Scientist: How does a nanobody cover exposed hydrophobic side chains while satisfying the charges and backbone groups among them? That is the problem at this site on a bacterial acetyltransferase.

The target sequence is MFLLHRPTQVLVEILELSDLFDPFKAEVLGRSHAGEELQDPALFPKAEMRFPSEESLPICWLDGHYREHLHLGQSRMAVS

The starting nanobody is QVQLQESGGGLVQAGGSLRLSCAASGFTGSLEDAGWYRQAPGKEREFVAAIDNTGHEGYADSVKGRFTISRDNAKNTVYLQMNSLKPEDTAVYYCAAKFFRSGRWYFYWGQGTQVTVSS

Colleague: All the structures and binding effects here are inferred by computation, not observed. Numbering runs sequentially along each chain, without an antibody scheme. Initially, the binder's framework and CDR2 meet the target around Leu17 and Phe21, while CDR3 reaches target Phe51, Glu55 and Pro58.

Scientist: What is expected from phenylalanine in place of Tyr108, in CDR3?

Colleague: Binding is predicted to be impaired, so the start remains our baseline, the best design so far. Tyrosine only grazes target Met77, yet without its hydroxyl the mutant has no reliable pose. The contacts don't explain why.

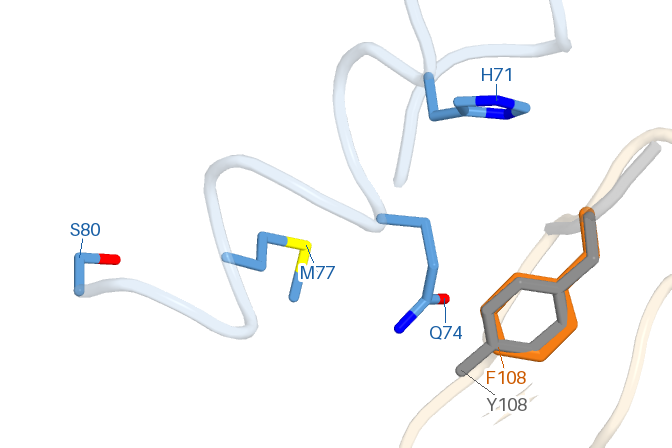
Phenylalanine (orange) in place of binder Tyr108 (gray), with target His71, Gln74, Met77 and Ser80 in blue. Dashes in these pictures mark polar contacts in a single prediction; the text follows the consensus of the predictions, so the two can differ.

Scientist: Would leucine in place of Ala50, in CDR2, raise or lower binding?

Colleague: Lower it sharply, the prediction says. Alanine sits against target Leu17 and Phe21, and with leucine no convincing complex emerges. Leucine is probably too large for that space.

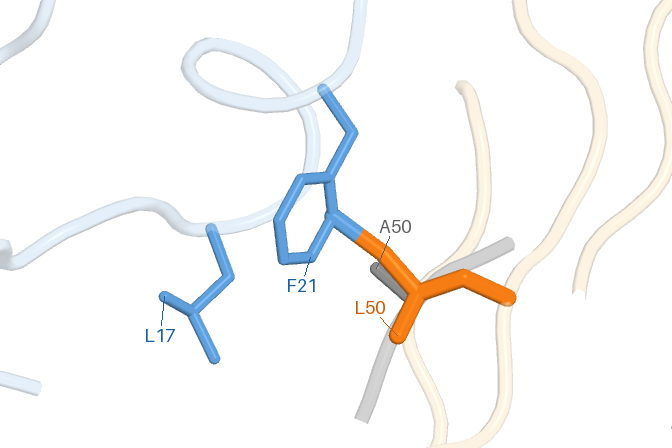
Leucine in place of binder Ala50, with target Leu17 and Phe21.

Scientist: Is tyrosine in place of Trp105, in CDR3, an improvement?

Colleague: Yes, a predicted improvement, and it becomes the baseline. Tryptophan lies against target Phe51, Glu55 and Pro58, hydrogen bonding to Glu55. Tyrosine keeps the first two and makes a backbone hydrogen bond to Glu55. The pose shifts, bringing binder Asp33 against target Phe21 and Trp61, so the smaller ring may let the nanobody settle better.

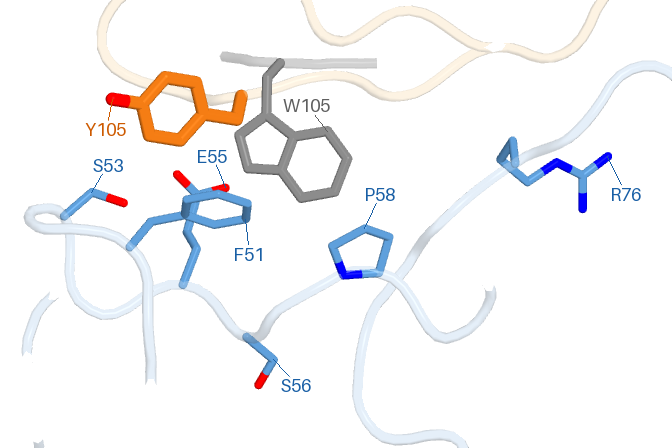
Tyrosine in place of binder Trp105, with target Phe51, Glu55 and Pro58.

Scientist: Does valine in place of Gly58, in CDR2, help, or is it a liability?

Colleague: It's a severe predicted liability. Glycine skims target Glu16, Leu17 and Ser18, whereas the mutant cannot be placed with confidence. There may be no room for a branched side chain.

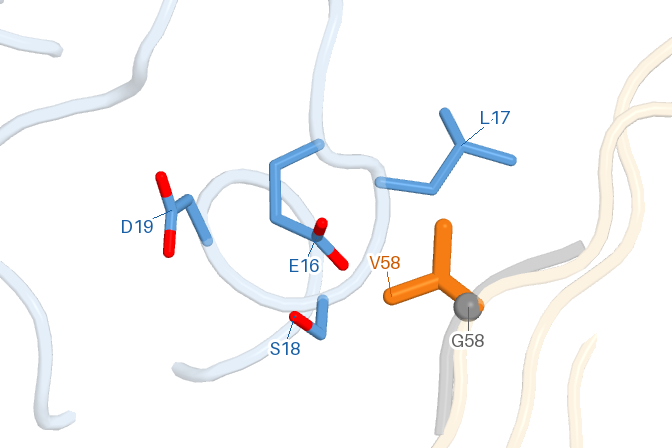
Valine in place of binder Gly58, overlaid on the earlier pose, with target Glu16, Leu17 and Ser18.

Scientist: What about leucine in place of His56, also in CDR2?

Colleague: Binding is expected to improve, and the mutation is kept. Histidine hardly reaches target Leu17, while leucine rests against it, plausibly a better hydrophobic match. The pose shifts too: binder Tyr105 meets target Val79, and binder Arg45 meets target Arg67 despite their like charges.

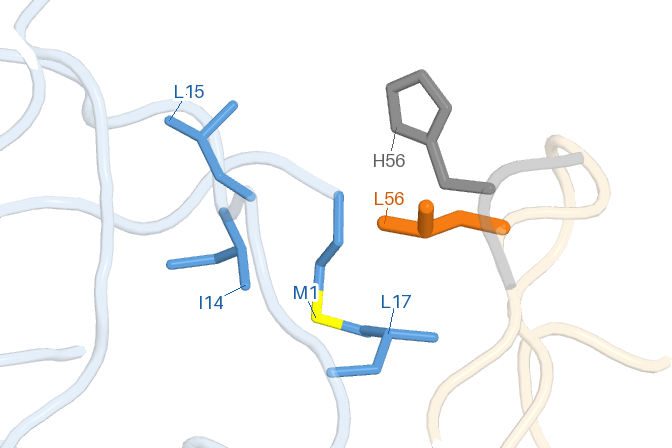
Leucine in place of binder His56, with target Leu15 and Leu17.

Scientist: Which way does leucine in place of Lys98, in CDR3, move binding?

Colleague: Strongly upward in the prediction, so it joins the baseline. Both residues contact target Phe51, but leucine presumably avoids the cost of partly burying a charge. Binder Tyr37 gains packing against target Phe21 and a hydrogen bond to Trp61, and binder Arg104 meets target Glu55. The contacts with target Arg67 and Val79 go, as does binder Asp33's with Trp61.

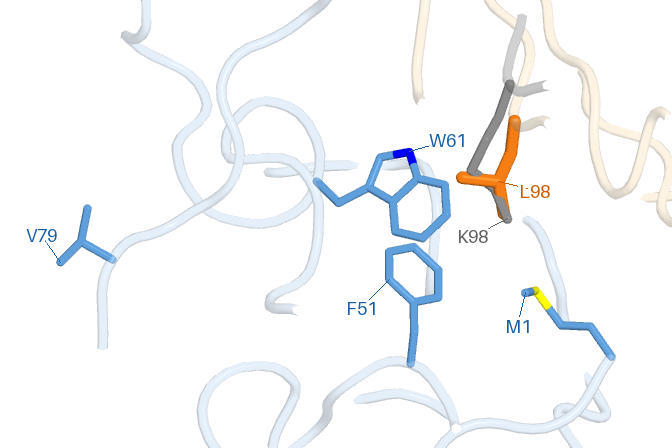
Leucine in place of binder Lys98, with target Met1, Phe51 and Trp61.

Scientist: Is leucine in place of Tyr105 a step forward?

Colleague: No, it's modelled as a large step backward. In this baseline, tyrosine spans target Phe51, Pro52 and Ser53. Leucine contacts Phe51 and Glu55 and keeps the backbone hydrogen bond, but misses Pro52 and Ser53, and binder Arg104 loses its salt bridge to target Glu55. A flat ring seems to cover this stretch better.

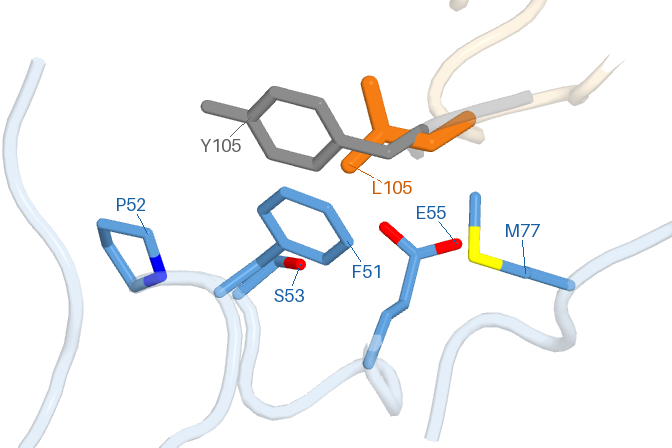
Leucine in place of binder Tyr105, with target Phe51, Pro52, Ser53 and Glu55.

Scientist: Does threonine in place of Glu57, in CDR2, help or hurt?

Colleague: Neither; it's predicted to be neutral, so glutamate stays. Glutamate has no lasting target contact and threonine merely brushes target Leu17, so little seems to depend on this side chain.

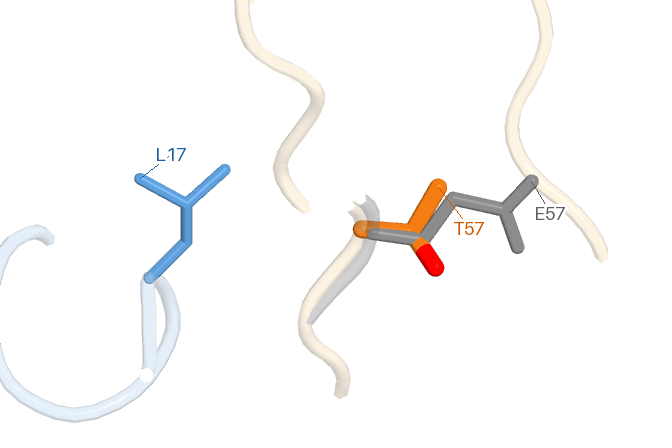
Threonine in place of binder Glu57, with target Leu17.

Scientist: How does methionine in place of Asp33, in CDR1, fare?

Colleague: Its expected binding is comparable, and the baseline stands. Aspartate already touches target Met1 and Phe21. Methionine adds Leu20 and Trp61, and binder Tyr105 reaches target Met1. More hydrophobic contact does not automatically make a better design.

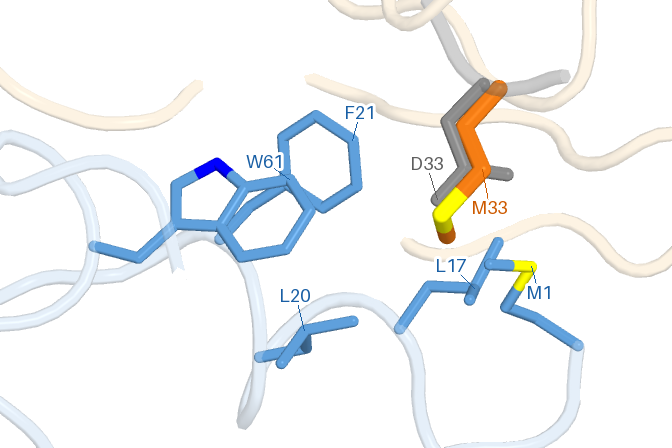
Methionine in place of binder Asp33, with target Met1, Leu20, Phe21 and Trp61.

Scientist: Would phenylalanine in place of Tyr59, in CDR2, raise or lower binding?

Colleague: Neither; computed binding is about unchanged, so tyrosine remains. Both rings only graze target Ser18, suggesting that the hydroxyl contributes little. Binder Trp109 picks up target Leu70 without evident benefit.

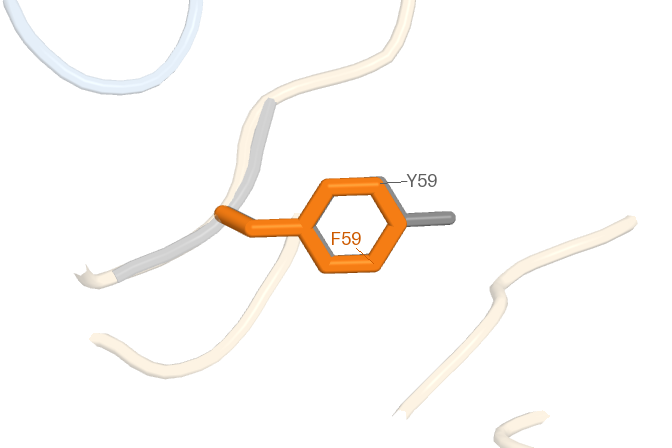
Phenylalanine in place of binder Tyr59, with no target residue close enough to draw.

Scientist: Does aspartate in place of Ala50 improve on the baseline?

Colleague: No, it's a major predicted setback. Alanine's fit against target Leu17 and Phe21 gives way to an uncertain pose. Burying a carboxylate against those nonpolar side chains would probably strip away its water without offering a polar partner.

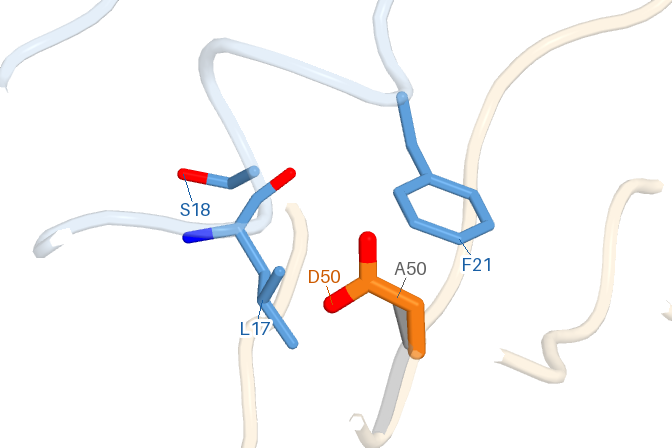
Aspartate in place of binder Ala50, overlaid on the earlier pose, with target Leu17, Ser18 and Phe21.

Scientist: Is methionine in place of Phe107, in CDR3, an asset or a liability?

Colleague: It's modelled as neutral and isn't adopted. Both residues nestle against target Pro58, Cys60, Trp61 and Ser75, with a hydrogen bond between backbones at Ser75. Flexible, nonpolar methionine apparently stands in for the ring, though binder Tyr37 loses its hydrogen bond to target Trp61.

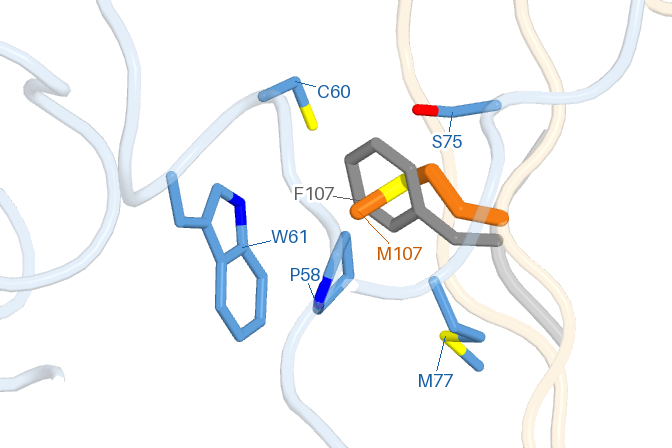
Methionine in place of binder Phe107, with target Pro58, Cys60, Trp61 and Ser75.

Scientist: What is the outlook for isoleucine in place of Asp52, in CDR2?

Colleague: Predicted binding is badly impaired. Aspartate touches target Leu17 and hydrogen bonds to the backbone of Met1. Isoleucine contacts both, plus Phe21, but its side chain cannot make that bond. Binder Tyr37 also loses its packing against target Phe21 and its bond to Trp61, and binder Ala50 leaves target Leu17. The polar anchor may help position this whole face.

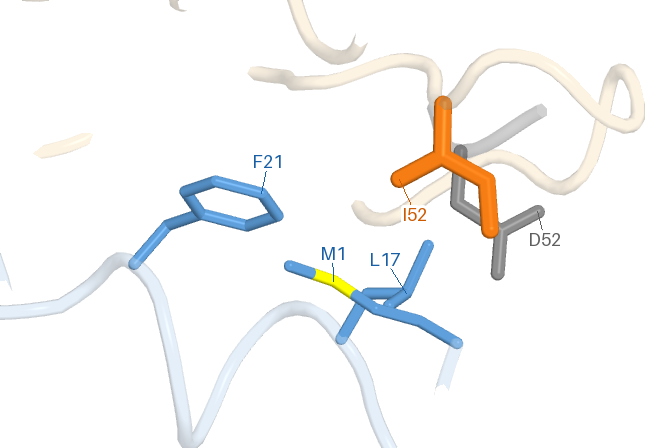
Isoleucine in place of binder Asp52, with target Met1, Leu17 and Phe21.

Scientist: Would binding rise or fall with aspartate in place of Phe107?

Colleague: It's expected to fall steeply. Aspartate forms a salt bridge with target Arg76, but of phenylalanine's partners it keeps only Pro58. Binder Tyr37 loses those same two interactions, and binder Arg104 loses its salt bridge. A new charge pair apparently cannot repay the lost nonpolar packing.

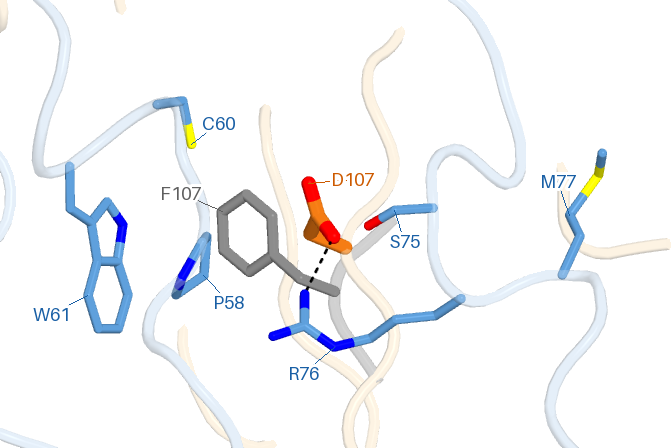
Aspartate in place of binder Phe107, with target Pro58, Cys60, Trp61 and Arg76.

Scientist: Is glycine in place of Leu98 an improvement?

Colleague: No, a predicted step backward. Leucine's contact with target Phe51 vanishes, binder Tyr105 leaves target Pro52 and Ser53, and binder Phe107 loses its backbone bond to target Ser75. Glycine may both leave a gap and loosen CDR3.

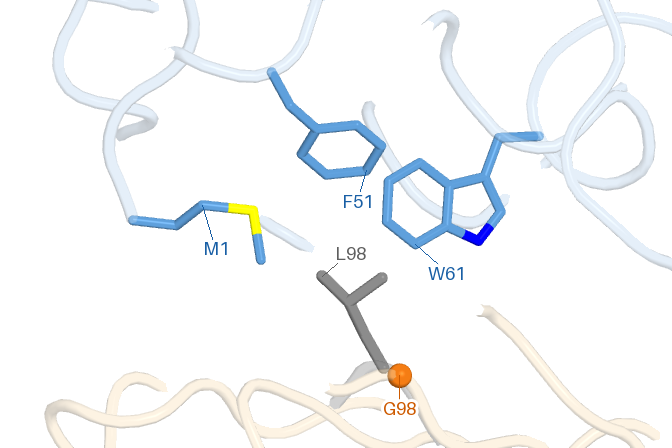
Glycine in place of binder Leu98, with target Met1, Phe51 and Trp61.

Scientist: Does tyrosine in place of Gly103, in CDR3, help or hinder?

Colleague: Neither, by prediction, so glycine stays. Each only skims target Ser53 and Glu55, so the ring seems to find nothing to grip. Binder Phe107 lets go of target Ser75, and binder Tyr108 of target Gly73, at no clear cost.

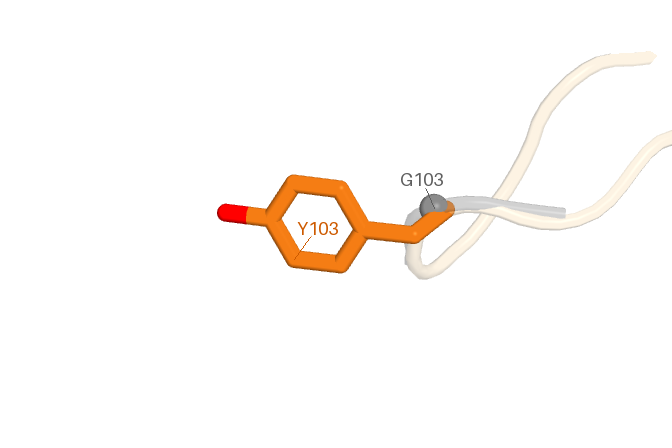
Tyrosine in place of binder Gly103, with no target residue close enough to draw.

Scientist: What is expected from valine in place of Ala50?

Colleague: Comparable predicted binding, so alanine is retained. Both contact target Leu17 and Phe21. Binder Phe107 gains target Phe21, while binder Tyr37 loses its bond to target Trp61. Alongside the leucine and aspartate mutants, this suggests a space for small nonpolar residues.

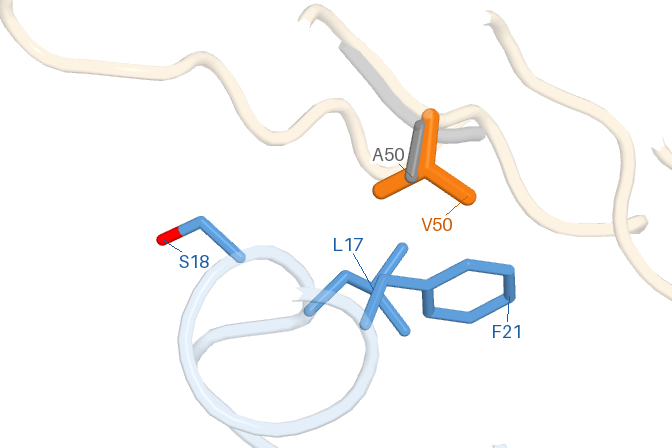
Valine in place of binder Ala50, with target Leu17, Ser18 and Phe21.

Scientist: Which design ranks highest overall?

Colleague: The one with tyrosine in place of Trp105, leucine in place of His56 and leucine in place of Lys98. It is predicted to bind far better than the start, with a confidently modelled interface.

Its sequence is QVQLQESGGGLVQAGGSLRLSCAASGFTGSLEDAGWYRQAPGKEREFVAAIDNTGLEGYADSVKGRFTISRDNAKNTVYLQMNSLKPEDTAVYYCAALFFRSGRYYFYWGQGTQVTVSS

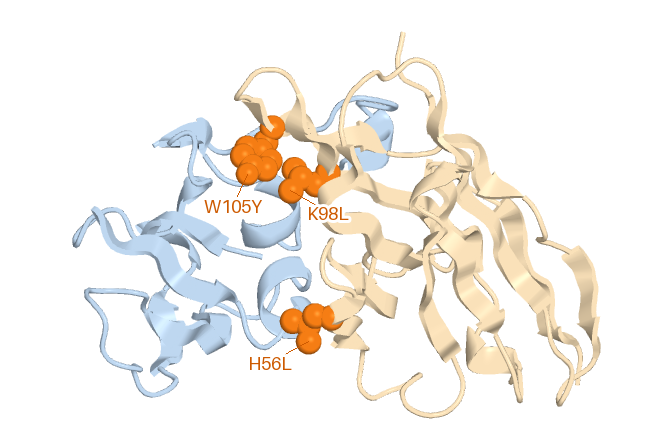
The final complex, with the target pale blue, the binder pale orange and side chains that differ from the start as orange spheres.

Scientist: So what does this target want from a binder?

Colleague: The predictions favor nonpolar side chains sized to their sites: binder Leu98 against target Phe51, binder Leu56 against target Leu15 and Leu17, and alanine or valine at binder position 50. Binder position 107 takes phenylalanine or methionine over target Pro58, Cys60 and Trp61, while position 105 prefers tyrosine to tryptophan or leucine.

They also favor keeping binder Asp52 as a hydrogen-bonding anchor, along with binder Tyr108. The framework's Tyr37, Glu44, Phe47 and Trp109 and the salt bridge from binder Arg104 support the modelled interface, though no mutant tests them directly. On the binder, the predictions argue against leucine at 50, valine for the glycine at 58, aspartate at 50 or 107, and lysine or glycine at 98.